The target is a primosomal protein from Vibrio.

Target sequence: MDNQKIEQVKTKIMAELLRLNAIEAKCVLNHVSQAIQQGSLSANVDLKPTKRKSRVELDRELYEFILSLDLDFLTQKDVRAACIAKFGSKRTPSRTSLNRAFRVGIFDK

Starting binder sequence: SNLSMKERFPIFMEKILEKGLKMIFEGEGSLTWEEIDLKLQIKFESFMDADFDENEEFSEEDLREFDEMFDEFDQLMYILEILYNIFIANQ

In silico complex, binder last:
Amino acid sequence: MDNQKIEQVKTKIMAELLRLNAIEAKCVLNHVSQAIQQGSLSANVDLKPTKRKSRVELDRELYEFILSLDLDFLTQKDVRAACIAKFGSKRTPSRTSLNRAFRVGIFDK
Amino acid sequence: SNLSMKERFPIFMEKILEKGLKMIFEGEGSLTWEEIDLKLQIKFESFMDADFDENEEFSEEDLREFDEMFDEFDQLMYILEILYNIFIANQ
């Protein structure tokens, strides 16, 4: 692989994206992503990301602990307090993140 | 003097995009995607936590706004993951 070519492309992409606001940058990156997914690159590259996993889903020990709780009888505040007691506040999801996790159903059977 | 969460969100998202691009391209493969993803999720959660009162319930409008913010963050992360995979494939 030509490292000098990669550096040049990296620098150009960074410079152009940093001139844009977040909405514009997202739009440009979406169009690039769609072009790549339509077969512009080698078939040996997996460019199709899986459905994103939240922080809770990526932390298997935390996720399994929450599933072990009697969720039908605990508030989200109680669940969060239990997580803090087990893993500490730094490892525990934010209140808004935990609320989202419950609402999207990742703890449903 | 105080901007609302909704007013601060676009500025914050620009910072997330900048940090993500730096970790992908200036890091030159030093971080896995999982490490980049986690670092950015932690920053996003800190942003979302800054304005909640632990004892107040979220209104329906609050929940709708949170969902929009989570969805926009997820869309940005999806794009950053694609850029990461392109970068790694061309190392």

All structures and binding outcomes here are computed predictions, and none has been tested by experiment.

## Variant 1

E54→L with M77→F was predicted to be damaging. In a binder loop, E54 had formed a salt bridge with target R80 and a backbone hydrogen bond with target R95; leucine only grazed that basic patch. On binder helix 3, phenylalanine lay against target R52 much as methionine had. The lost polar contacts seemed the likelier cause.

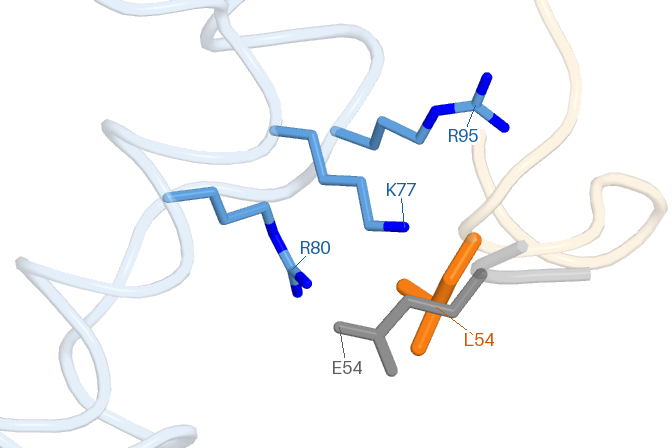
E54→L near target K77, R80 and R95, with the old side chain gray, the new one orange and target residues blue. Dashes in these pictures mark polar contacts in a single prediction; the text counts only contacts that most of the models share.

## Variant 2

Predicted binding was weaker with F25→M and E45→M. E45, on binder helix 2, had paired with target R55 and hydrogen-bonded to S97 and the backbone of S94. Methionine filled the same site but made none of those bonds, a plausible reason for the decline. On helix 1, M25 lost the phenylalanine's contact with target K10, and binder F58 also parted from target N99.

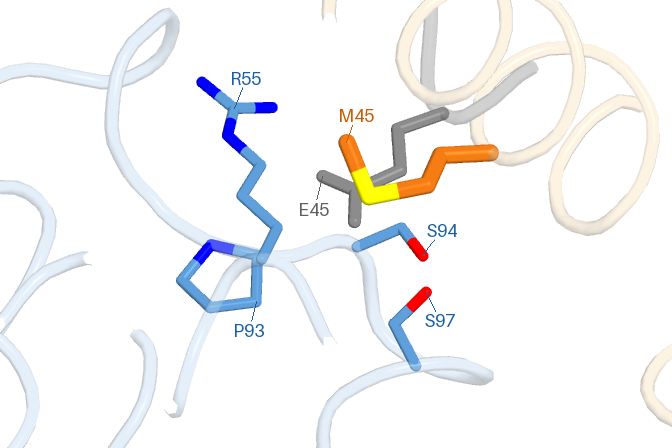
E45→M among target R55, P93, S94 and S97.

## Variant 3

E14→Q and E57→D were predicted to be tolerated, with no real gain. On helix 1, E14 had rested against target N21 and A22; glutamine kept N21 and hydrogen-bonded to the backbone of target L20. The binder's loop residue 57 gave up only a marginal touch on target R95. The starting design remained the working design.

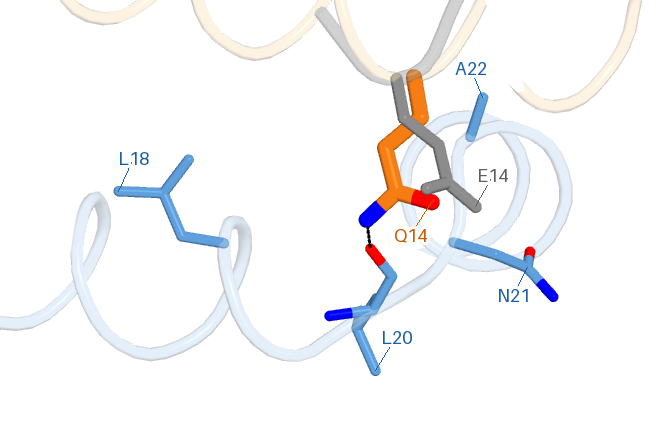
E14→Q beside target L18, L20, N21 and A22.

## Variant 4

Combining F25→T with F70→L weakened predicted binding. The ring of F70, on helix 3, had spanned target T96, S97 and R100, whereas the smaller leucine reached only R100. The binder moved, and its D71 lost a salt bridge to R100, suggesting that the ring helped seat this helix. Threonine also failed to hold target K10, so the blame could not be divided.

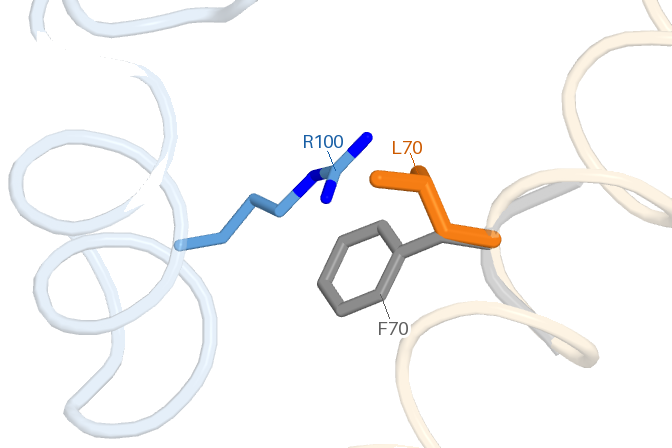
F70→L at target R100, with the old binder laid onto the new pose.

## Variant 5

The changes N55→I and D74→E were predicted to be damaging. Isoleucine could not reproduce the hydrogen bond from binder loop residue N55 to target K77, though its backbone bonded to target R95. On helix 3, the longer E74 preserved the salt bridge to target R52.

The binder resettled, with its D49 and D53 gaining salt bridges to target R80 and its F52 meeting T96. Helix 2, however, lost contacts with target R55, S97 and the R95 backbone, which may have outweighed those gains.

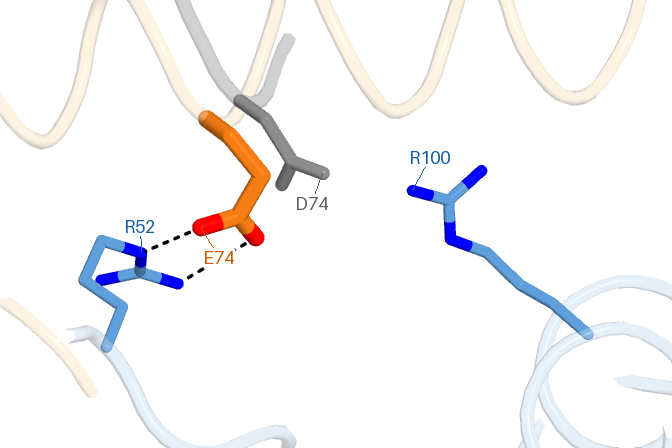
D74→E near target R52 and R100.

## Variant 6

E26→K with L38→S left predicted binding essentially unchanged. As the binder repositioned, residue 26 on helix 1 exchanged contact with target M14 for a salt bridge to target E24. On helix 2, the small serine nearly lost target R55, which leucine had covered, and binder E45 lost its hydrogen bond to S97. Binder I42 and I86 picked up target R55 and L41 respectively, perhaps compensating. Neither change was kept.

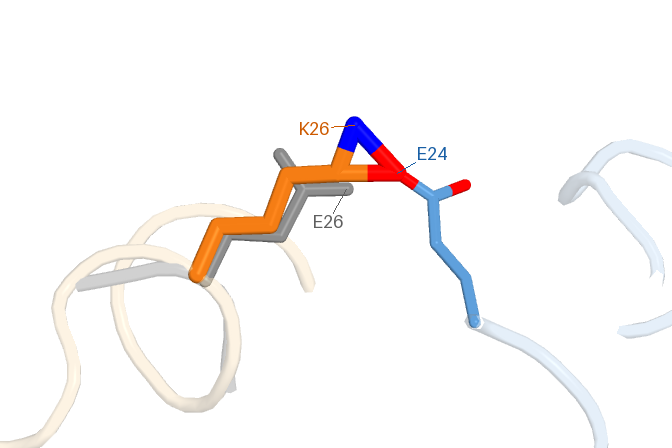
E26→K at target E24, with the old binder laid onto the new pose.

## Variant 7

With L21→H and L38→D, predicted binding was much weaker. No reliable placement of the binder emerged, so only the old contacts could be read. L21, on helix 1, had nestled against target M14 and L17, greasy partners poorly suited to histidine. Since serine had been tolerated at binder position 38, losing that leucine seemed an insufficient explanation, although aspartate could have done its own harm to the helix.

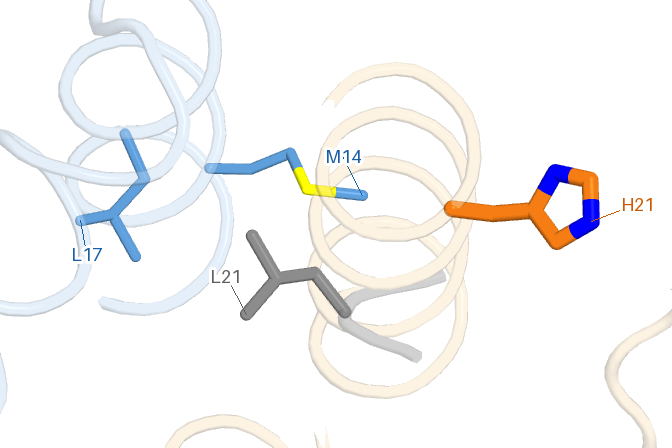
L21→H near target M14 and L17, with the variant laid onto the earlier design's pose.

## Variant 8

K22→H and A89→S made little difference to predicted binding. Histidine gave up the contact that K22, on helix 1, had made with target M14. Position 89, near the end of helix 3, had no lasting contact with the target as either residue. Both looked peripheral, and the working design stayed as it was.

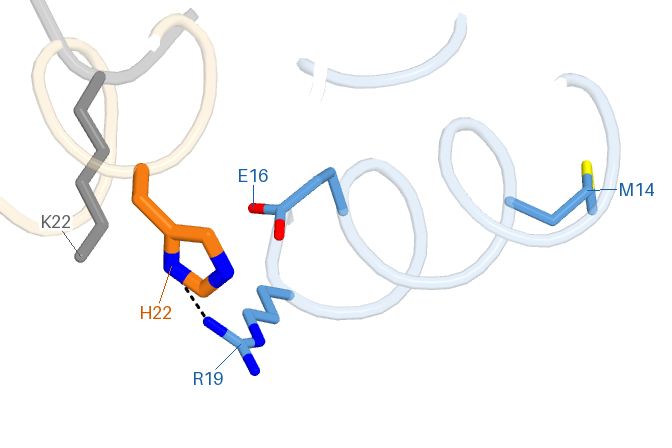
K22→H near target M14, E16 and R19.

## Variant 9

F58→M together with D67→A lowered predicted binding. In the binder loop, methionine retained the phenylalanine's contacts with target R95 and T96 but not N99. On helix 3, alanine removed the salt bridges from D67 to target R100 and R103, probably the greater loss. The binder also shifted: its L63 left R103, its E45 lost the S94 backbone, and its E18 came unfavorably close to the like-charged target E16.

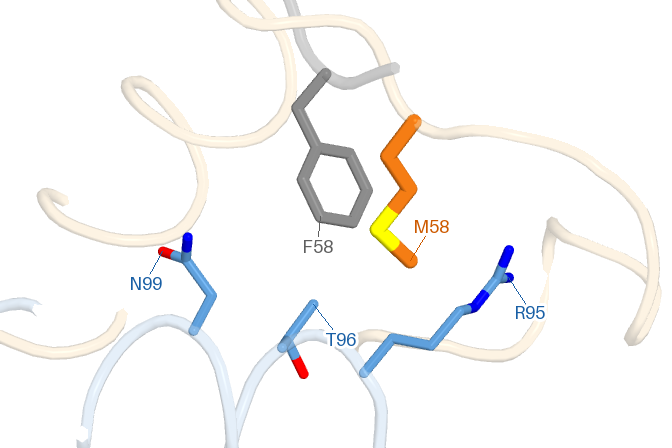
F58→M beside target R95, T96 and N99.

## Variant 10

E45→N paired with D67→E was predicted to be damaging. The complex could not be modelled with confidence, leaving the new contacts unknown. Asparagine is shorter than glutamate and uncharged, so it could not have replaced the salt bridge to target R55. E67 kept the charge that had engaged target R100 and R103, but its extra length may have fitted less well.

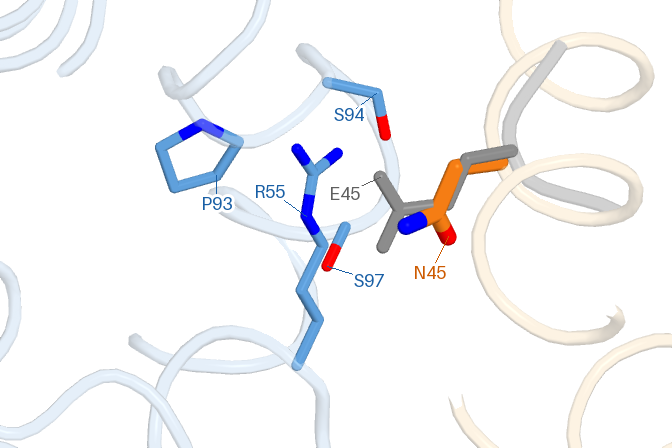
E45→N among target R55, P93, S94 and S97.

## Variant 11

The loop changes E54→D and F58→H were predicted to be tolerated, and were not carried forward. Aspartate swapped the salt bridge with target R80 for one with R95, while histidine let go of target R95, T96 and N99. In the altered pose, helix 1 found new contacts and binder Q41 bonded to target R52, although hydrogen bonds involving the backbone were lost at target R55, S94 and R95. The phenylalanine thus appeared dispensable, which pointed further toward D67→A as the trouble in variant 9.

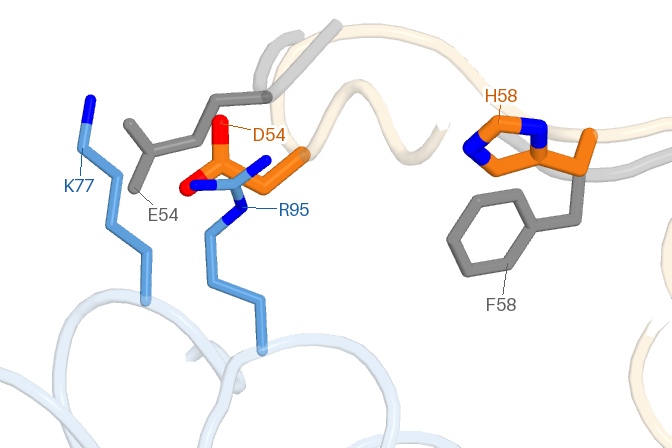
E54→D and F58→H near target K77 and R95, with the old binder laid onto the new pose.

## Variant 12

Predicted binding fell with P10→I and E45→M. The binder's position was too uncertain to assign contacts. P10, on helix 1, had only brushed target A22, whereas E45 had tied target R55 to the S94 and S97 region. Methionine had now accompanied a decline with two different partners, making the missing carboxylate the natural suspect.

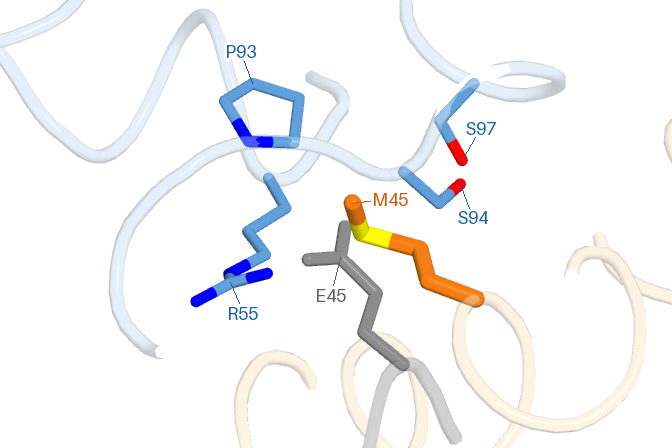
E45→M among target R55, P93, S94 and S97.

## Variant 13

F25→W with Q41→E was predicted to be advantageous, and this became the working design. On helix 2, Q41 had lain against target R55 and hydrogen-bonded to the backbones of K53 and R55. In an adjusted pose, glutamate kept the R55 interactions, exchanged the K53 bond for contact with S54, and added a salt bridge to target R52. An extra acid beside this basic stretch plausibly explained the gain.

Tryptophan made no persistent target contact, so losing target K10 was evidently compatible with improvement and could not by itself account for variants 2 and 4.

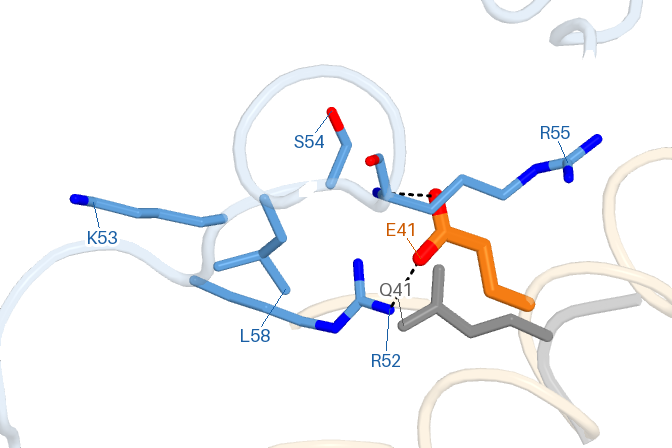
Q41→E beside target R52, K53, S54, R55 and L58.

## Variant 14

Introducing E41→R and E45→V was predicted to be severely damaging. No dependable arrangement of the two proteins was found. The two glutamates, a turn apart on helix 2, had formed salt bridges with target R52 and R55. Valine removed one charge and arginine reversed the other, presumably setting up repulsion where there had been attraction.

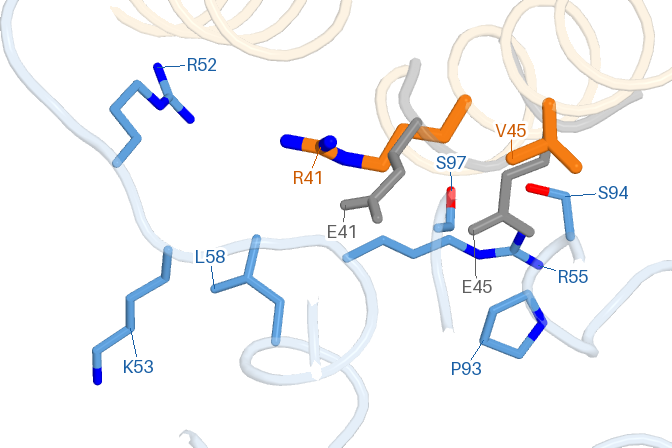
E41→R and E45→V near target R52, K53, R55, L58, P93, S94 and S97.

## Variant 15

Predicted binding was stronger with L63→Y and Y78→N, both on helix 3, and the pair joined the working design. L63 had touched target R103, and the larger tyrosine reached N99 as well. Y78 had lain along target L47, K48 and P49, hydrogen-bonding to the backbone there; asparagine merely skimmed P49, T50 and R52.

Binder E60 and D74 gained salt bridges to target R103 and R100 respectively, while binder M48 and F58 lost contacts around T96 and N99. Better engagement of the arginines may have outweighed the losses, though neither change was tested alone.

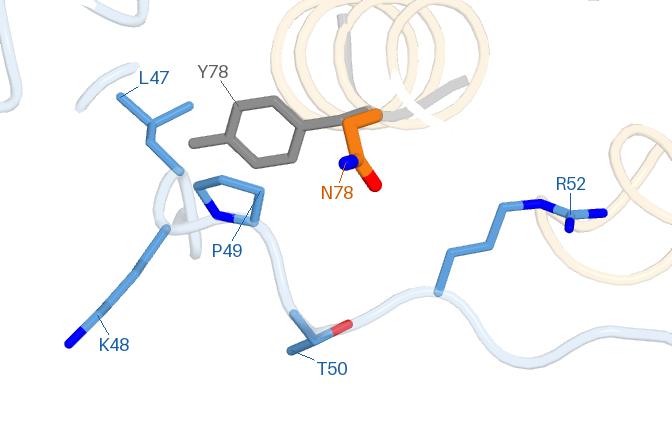
Y78→N near target L47, K48, P49, T50 and R52.

## Variant 16

E14→Y and L38→Y strengthened predicted binding, and both were kept. In the working design E14 had been only just in reach of target R19; as the binder reoriented, tyrosine settled against target A25. Y38 lay against target R55, as leucine had. An aromatic ring can cover an arginine broadly, but the contacts did not reveal which tyrosine mattered more.

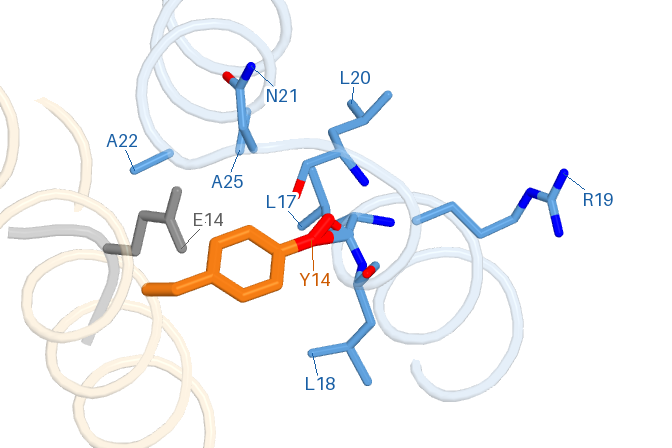
E14→Y near target L17, L18, R19, L20, N21, A22 and A25.

## The final design

Variant 16 was the best overall, with a confidently modelled interface and much stronger predicted binding than the start. It carried E14→Y, F25→W, L38→Y, Q41→E, L63→Y and Y78→N.

Final binder sequence: SNLSMKERFPIFMYKILEKGLKMIWEGEGSLTWEEIDYKLEIKFESFMDADFDENEEFSEEDYREFDEMFDEFDQLMNILEILYNIFIANQ

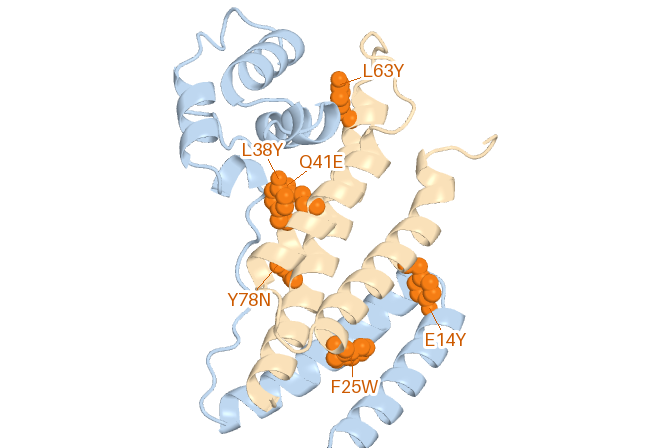
The whole final complex, with the target pale blue, the binder pale orange and side chains that differ from the start as orange spheres.

## What this target wants

The predictions favored acidic side chains facing the target's arginines. On binder helix 2, D37 and E41 engaged target R52, while E45 paired with R55 and bonded to S94 and S97. On helix 3, E60, D67, D71 and D74 served target R100 and R103, with D74 also reaching R52. Between the helices, the binder loop held target R95 through backbone hydrogen bonds and K77 through N55, and did best with an acid at position 54.

Aromatic rings complemented those charges: binder Y38 against target R55, Y63 against N99 and R103, and F70 across T96, S97 and R100. Helix 1 offered nonpolar surface, with Y14, L17 and W25 finally meeting target A25, L29 and M14 respectively.

The clearest thing to avoid was replacing binder E45, since every variant that did so had weaker predicted binding. The predictions also disfavored a positive charge at binder position 41, replacing D67, shrinking F70, and combining histidine at 21 with aspartate at 38. Because changes always came in pairs, these preferences for individual positions remain inferences.